# Designing a minibinder against PatD

The surface to picture is a long helical stretch of PatD, a heterocyst frequency control protein from Oscillatoriales, together with the loop leading into it. Greasy side chains lie there among polar and charged ones, and a 90-residue minibinder covers them with three strands and their loops.

The target sequence: MLPEIHRQHYQRLYELLERLRQIALPETIPDRATLSKALPEVWQFFQEKILSLPADELDRQTASRVQSYQIEMHKQLKLLDTDVMFLQASRQPATIQQRQAQLGDRIKTLMGYCEAVLGSEE

The starting binder: GRNLLPEPSDLGEDDFHAFEHAAFDEDGKLNANVTFATRDGNKLTFSEIKITEEADSDDDEDIEKDLIKALEFLKEVSEKELEKYKKKKQ

A model of the two together, with the target as the first chain:
Amino acid sequence: MLPEIHRQHYQRLYELLERLRQIALPETIPDRATLSKALPEVWQFFQEKILSLPADELDRQTASRVQSYQIEMHKQLKLLDTDVMFLQASRQPATIQQRQAQLGDRIKTLMGYCEAVLGSEE
Amino acid sequence: GRNLLPEPSDLGEDDFHAFEHAAFDEDGKLNANVTFATRDGNKLTFSEIKITEEADSDDDEDIEKDLIKALEFLKEVSEKELEKYKKKKQ
């Protein structure tokens, strides 16, 4: 079971990812300035508030599970950088829609990892 | 009921992890990197090696070759880092 500070930070990351998804998936072309600001804010929070969490206080099994998700989240964030880069360079509506779908799927995966760390059980 | 959850990397309990990534952006610039994650008890450390190459390919047909070449190079980098990790662990 995660300490309260861990739970609060993963819940906050989930909220930031949901906001990023909403910014990136409008029915129209995304606002470049808003998107360019939002992704670095997610990265900053991940690095400063997730990767910095004191793992010493976790039992070994919990620490190992959390570390596995943090490794995957880091990978997905690197890929998300690429998704956003391709989306912002897209000019054709069909390409924009395809890139928005890919980006949205990746954000949902990241949000799912947050849920998995939080232990979404009945 | 339980929702279908995304699964983490299949590396499981491994103490050394490398993630190689390479792609051409819309400007034709090759963006390649490898991220390393090492576990030492409850401590997780990340590091990264970035490789950025100018798009100097004379032949667009060689895009797949360039990606494979970058990934092969990143594999060599990853193998060298694994060797360093193994020596440090001893």

Every structure and effect I describe comes from computation, with no experiment behind it. Each design is made from the current lead and compared with it, and the starting binder is our first lead.

## The strands along the helix

We begin with p.Phe19Val, in the binder's first strand, where phenylalanine rests against the target's Lys75 and Leu79. The result is a large predicted loss, and the binder can no longer be placed reliably. Valine is probably too short to cover the leucine and the carbon stem of the lysine.

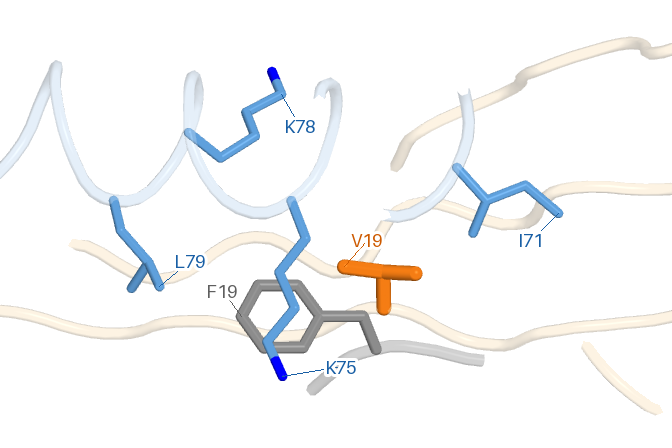
p.Phe19Val beside target Ile71, Lys75, Lys78 and Leu79, with the old side chain gray, the new one orange and target residues blue. In every panel, a dashed line is a polar contact in that particular model; a bond that most other predictions lack is treated as absent in the text.

The next design pairs p.Phe46Leu with p.Lys50Leu in the third strand. Phe46 nestles against target Leu51, Ile71 and His74, while Lys50 has no regular partner. Together they are predicted to weaken binding greatly, leaving the placement uncertain. I suspect the missing ring, but the two substitutions cannot be separated.

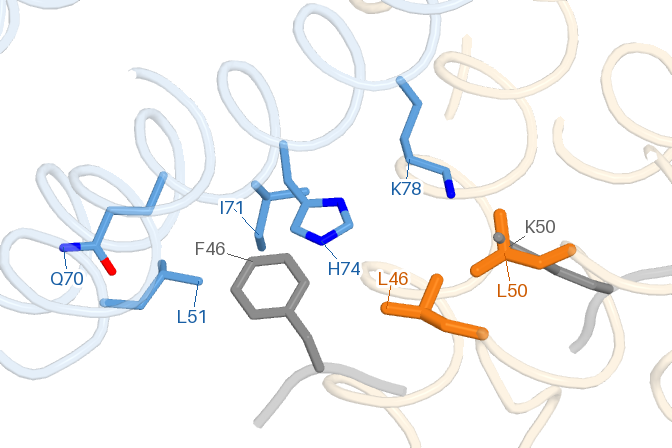
p.Phe46Leu and p.Lys50Leu, overlaid on the earlier pose, with target Leu51, Ile71 and His74.

Now take p.His17Lys, which replaces a first-strand ring lying against target Ile71. The predicted effect is strongly negative, and no dependable complex emerges. A flexible, charged chain may be a poorer cover for isoleucine than a compact ring.

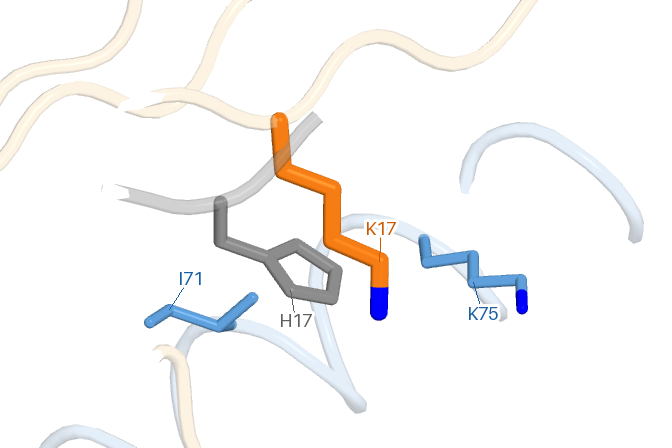
p.His17Lys with target Ile71 and Lys75.

In the third strand, binder Glu48 forms a salt bridge with target Lys78, and here we try p.Glu48Trp. This brings a large predicted loss, with the binder's position unresolved. Tryptophan has no negative charge to offer the lysine, which may be the reason.

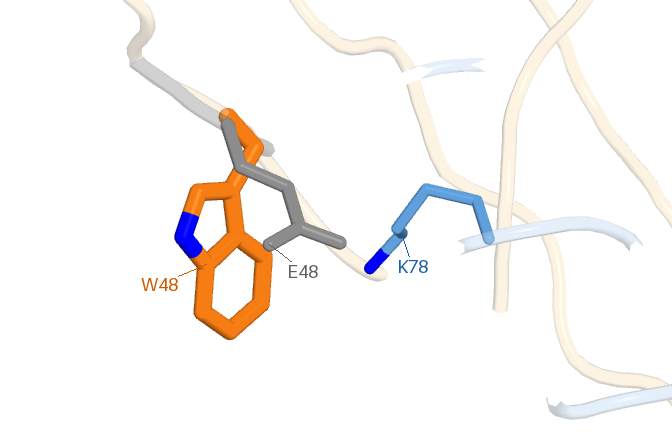
p.Glu48Trp, overlaid on the earlier pose, with target Lys78.

On the same strand, p.Lys43Gln changes a residue that only grazes target Gln67. Predicted binding is essentially unchanged. The glutamine hydrogen-bonds to target Asp56, and binder Gly41 gains a backbone hydrogen bond to target Arg60. So new hydrogen bonds need not improve a design, and we keep the lead we have.

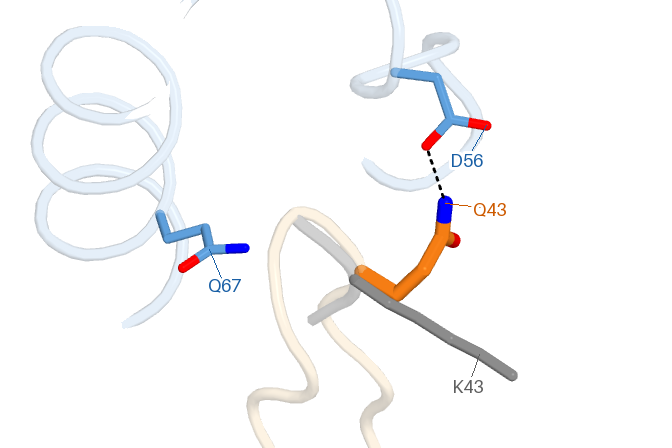
p.Lys43Gln with target Asp56 and Gln67.

With p.Phe24Leu we return to the first strand, at a ring that just brushes target Phe86. The predicted effect is neutral. Leucine brushes target Met85 instead, suggesting that neither side chain contributes much, and it is not carried forward.

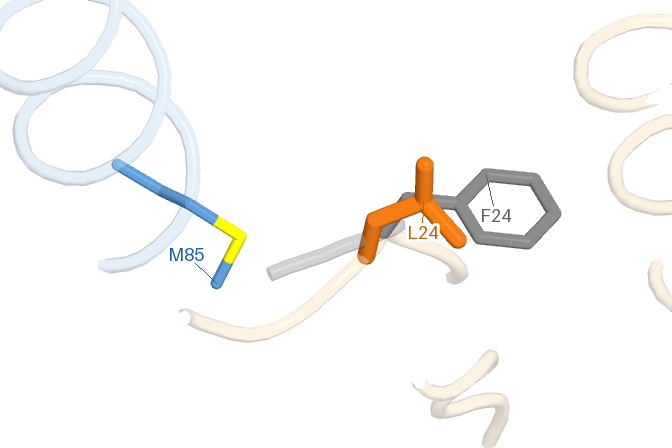
p.Phe24Leu, the old binder overlaid on the new pose, with target Met85.

What about p.Glu48Val, at the salt bridge to target Lys78? It is predicted to weaken binding sharply, and the docking becomes unreliable. A bulky and a small uncharged residue have now fared alike, which points to the lost charge more than to size.

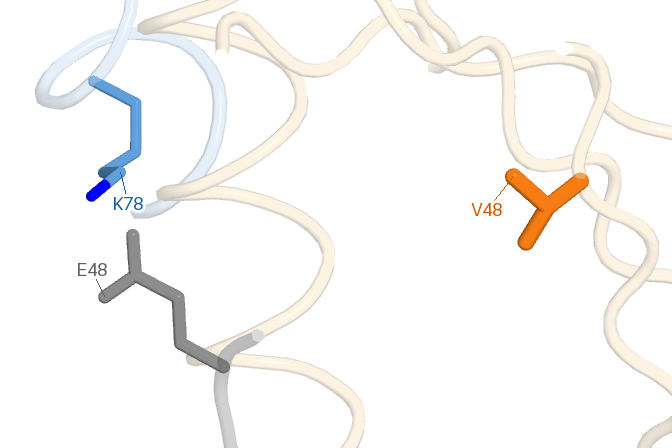
p.Glu48Val, overlaid on the earlier pose, with target Lys78.

Next, p.Phe19Glu puts an acid in place of the ring against target Lys75 and Leu79. The predicted loss is large, with no trustworthy arrangement of the chains. Even with lysines nearby, this spot seems to need broad nonpolar contact, which neither glutamate nor valine supplies.

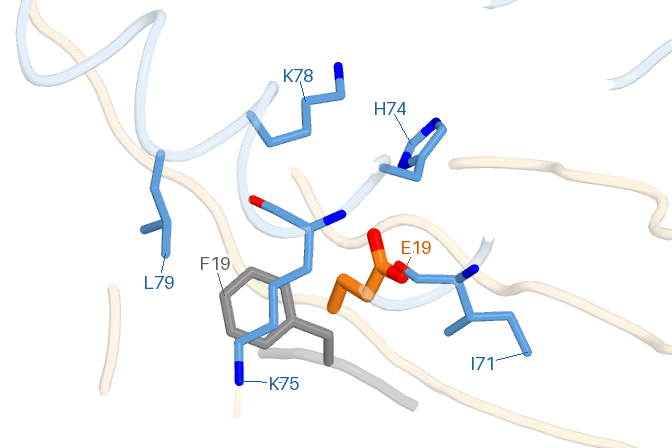
p.Phe19Glu with target Ile71, His74, Lys75, Lys78 and Leu79.

The substitution p.Lys43Pro revisits the light contact with target Gln67. Its predicted effect is strongly negative, and the binder has no settled position. Since glutamine is tolerated, I infer a backbone problem: proline lacks an amide hydrogen and tends to distort strands.

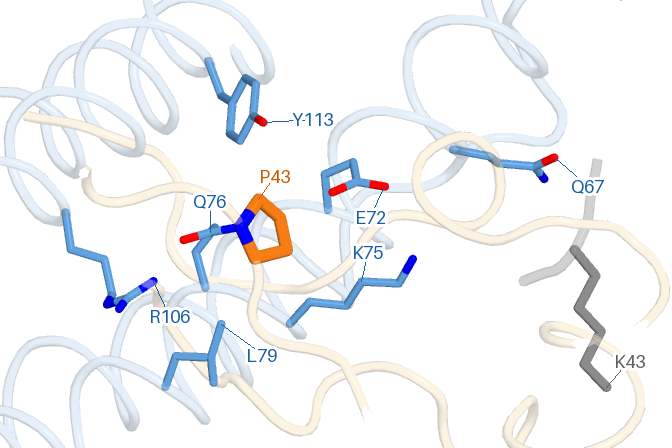
p.Lys43Pro, overlaid on the earlier pose, with target residues including Gln67, Glu72 and Lys75.

Then comes p.Phe46His, exchanging one ring for another against target Leu51, Ile71 and His74. We see a large predicted loss and no clear docking. Histidine is smaller and more polar, so it probably suits this mostly greasy patch less well.

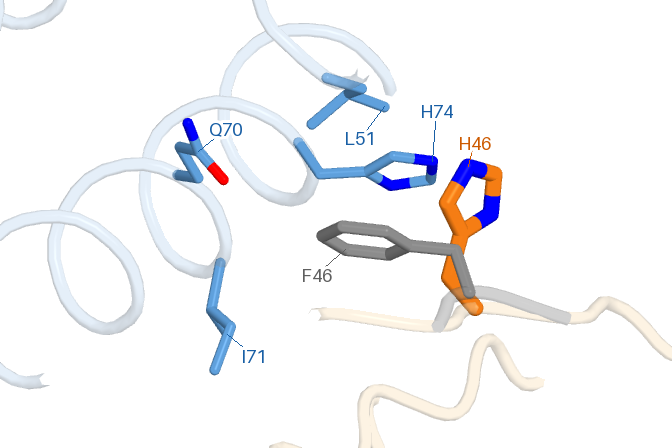
p.Phe46His, overlaid on the earlier pose, with target Leu51, Gln70, Ile71 and His74.

One design combines p.Phe19His and p.Phe46Gly, changing both the ring against target Lys75 and Leu79 and the ring against Leu51, Ile71 and His74. Binding is predicted to weaken greatly, and the complex is poorly defined. Both positions give up nonpolar surface, though we cannot divide the blame.

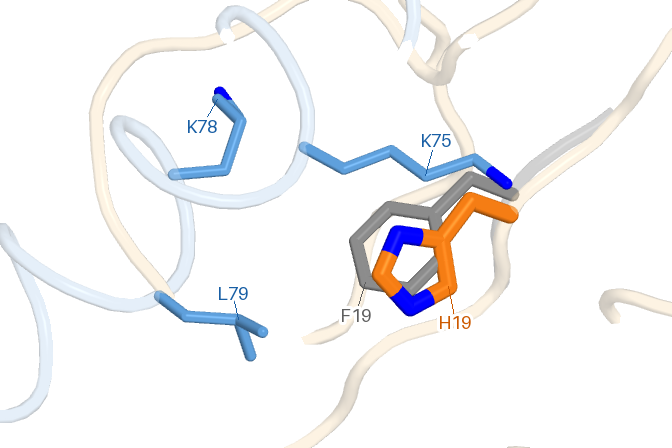
p.Phe19His, overlaid on the earlier pose, with target Lys75, Lys78 and Leu79.

## The amino-terminal loop and the first strand

Near the binder's amino terminus, p.Arg2Leu replaces an arginine that forms a salt bridge with target Glu121. There is no appreciable predicted change, so the lead stays. Leucine finds no lasting contact. A bridge between two chain ends, probably mobile and exposed to water, seems worth much less than the one at binder Glu48.

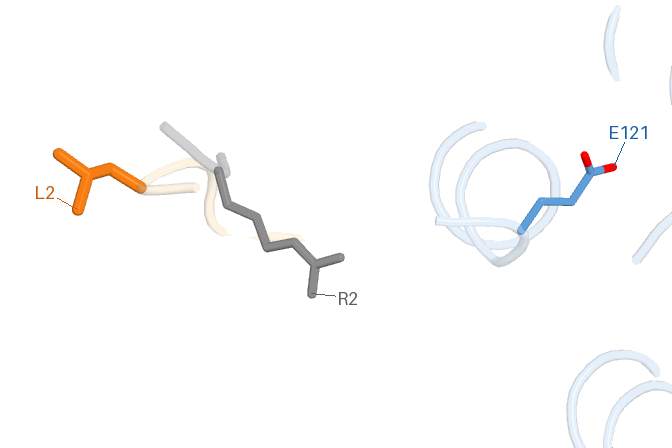
p.Arg2Leu with target Glu121.

Now consider p.Pro8Leu together with p.Ala23Tyr. Pro8, in the same loop, lies against target Ser68 and Tyr69, while Ala23, in the first strand, scarcely reaches Thr82. This is a clear predicted gain, and the design becomes the current lead.

Leu8 contacts target Tyr69 and Tyr113, and Tyr23 spreads over Met85 and Phe86. Meanwhile binder Thr35 leaves target His74, and binder Asn42 loses its contact with Ala63 and its hydrogen bond to the Leu58 backbone. The added nonpolar contact plausibly outweighs those losses, but neither substitution can claim the credit alone.

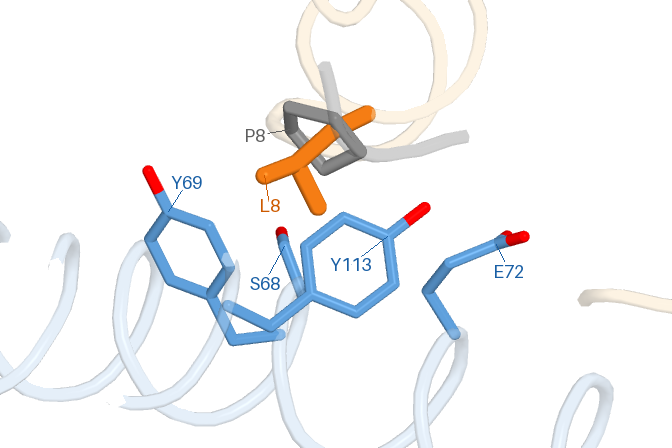
p.Pro8Leu with target Ser68, Tyr69, Glu72 and Tyr113.

## The sheet and its turn

On this new background, p.Ala37Glu alters a second-strand methyl group that sits against target Ile71. The predicted effect is strongly negative, with no reliable placement. Glutamate likely pushes both bulk and charge into a tight nonpolar space.

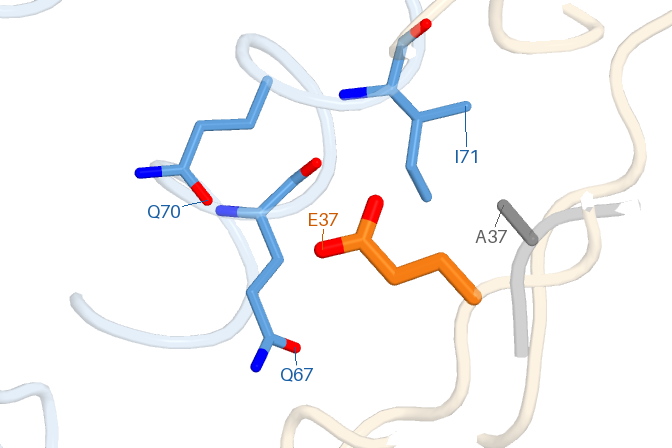
p.Ala37Glu, overlaid on the earlier pose, with target Gln67, Gln70 and Ile71.

We then pair p.Phe19Asn, at the contact with target Lys75 and Leu79, with p.Ala37Leu, at the contact with Ile71. Again the predicted loss is large and the docking uncertain. Leucine may crowd the isoleucine, but losing Phe19 could explain the result by itself.

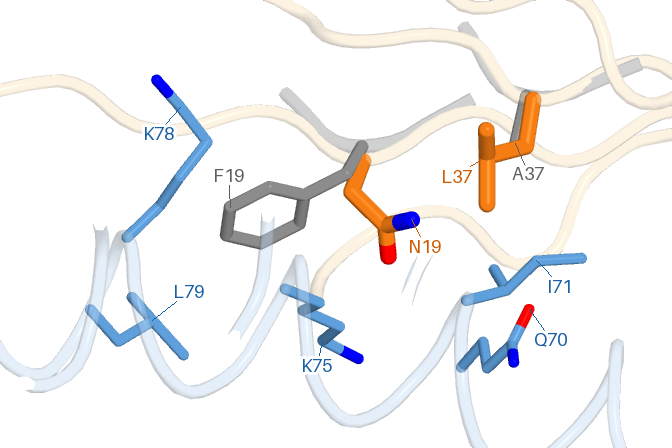
p.Phe19Asn and p.Ala37Leu, overlaid on the earlier pose, with target Ile71, Lys75 and Leu79.

Another design joins p.Tyr23Asn and p.Gly41Ala. Tyr23 covers target Met85 and Phe86, and Gly41, in the turn between the second and third strands, skims Gln67. The pair is predicted to weaken binding substantially, and the binder shifts.

Asn23 keeps only Met85, and Ala41 makes no consistent contact. Binder Phe19 and His21 pick up target Lys78, but binder Leu8 loses Tyr69, Arg39 loses Gln67, and Asn42 loses its hydrogen bond to the Ala55 backbone. The missing ring, a strained turn or both could be responsible.

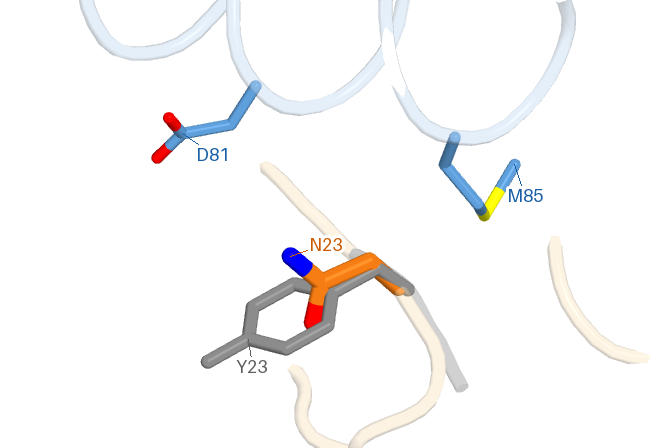
p.Tyr23Asn, the old binder overlaid on the new pose, with target Asp81 and Met85.

In the third strand, p.Leu44Pro replaces a side chain that leans on target Gln67 and Ile71. A large predicted loss follows, and the binder's position is left in doubt. Proline probably both reduces the nonpolar contact and disturbs the strand.

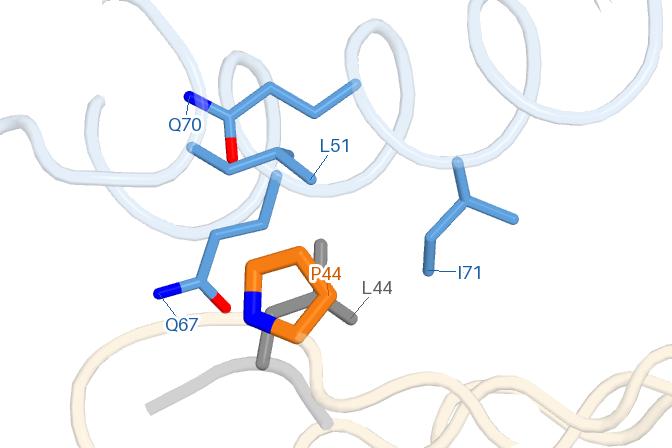
p.Leu44Pro with target Leu51, Gln67, Gln70 and Ile71.

## Along the first strand

Binder His21 rests against target Leu79 and Thr82 in the current lead, and here we try p.His21Met. The predicted gain is large, and this design takes over as the current lead.

Methionine lies against target Lys78. Binder Thr35 regains target His74, while binder Leu8 loses Tyr69 and Arg39 loses Gln67. A flexible nonpolar chain may fit well along the lysine's stem, although the contacts alone do not explain the size of the gain.

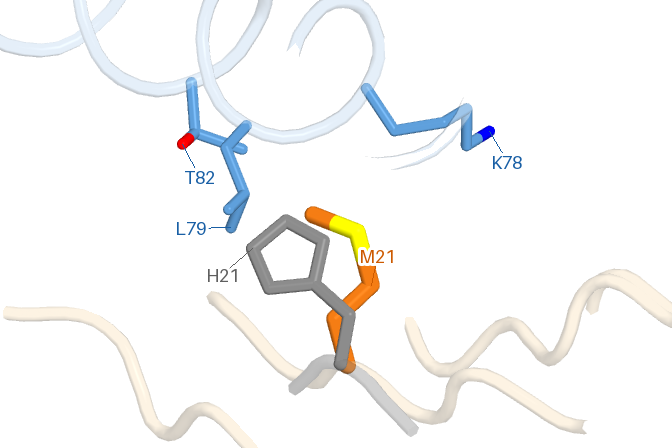
p.His21Met with target Lys78, Leu79 and Thr82.

We turn to p.Arg2Lys with p.His17Arg. In this lead, Arg2 makes only a glancing contact with target Phe86, and His17 still lies against Ile71. The predicted effect is plainly negative, so neither is kept.

The binder shifts, Lys2 has no stable partner, and Arg17 stays against Ile71. Binder Arg39 regains target Gln67 but loses its hydrogen bond to the Ser64 backbone. Given the earlier result with lysine at position 17, I suspect the long cation there, though this design does not isolate it.

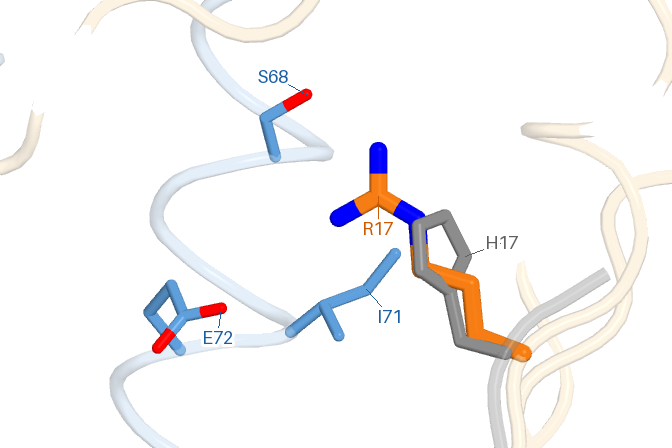
p.His17Arg with target Ser68, Ile71 and Glu72.

## What this surface asks of a binder

The best design carries p.Pro8Leu, p.His21Met and p.Ala23Tyr. It shows a large predicted gain over the start, and its interface is modelled with confidence.

Its sequence: GRNLLPELSDLGEDDFHAFEMAYFDEDGKLNANVTFATRDGNKLTFSEIKITEEADSDDDEDIEKDLIKALEFLKEVSEKELEKYKKKKQ

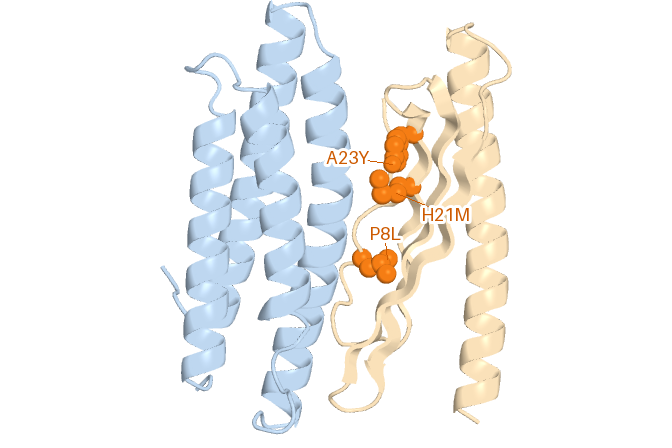
The final complex, with the target pale blue, the binder pale orange and side chains that differ from the start as orange spheres.

The predictions favor close, largely nonpolar cover of target Ile71, supplied by binder His17, Ala37, Leu44 and Phe46, with the last also reaching Leu51 and His74. They favor phenylalanine at binder positions 19 and 46, histidine at 17 and a small residue at 37. Target Lys78 is best met by an acid at binder position 48 and methionine at 21.

Tyrosine at binder position 23, which ends up against target Thr82 and Met85, also appears useful, although it never changes alone, and its companion Leu8 retains no steady contact. Binder Arg39 and Asn42 provide hydrogen bonds to target Ser64, Ala55 and Gln67, but their own importance is untested.

Binder positions 2, 24 and 43 tolerate some change without a predicted benefit. What the predictions discourage is shrinking the two central phenylalanines or making them polar, placing new charges against target Ile71, removing the acid that faces Lys78, and putting proline into the third strand.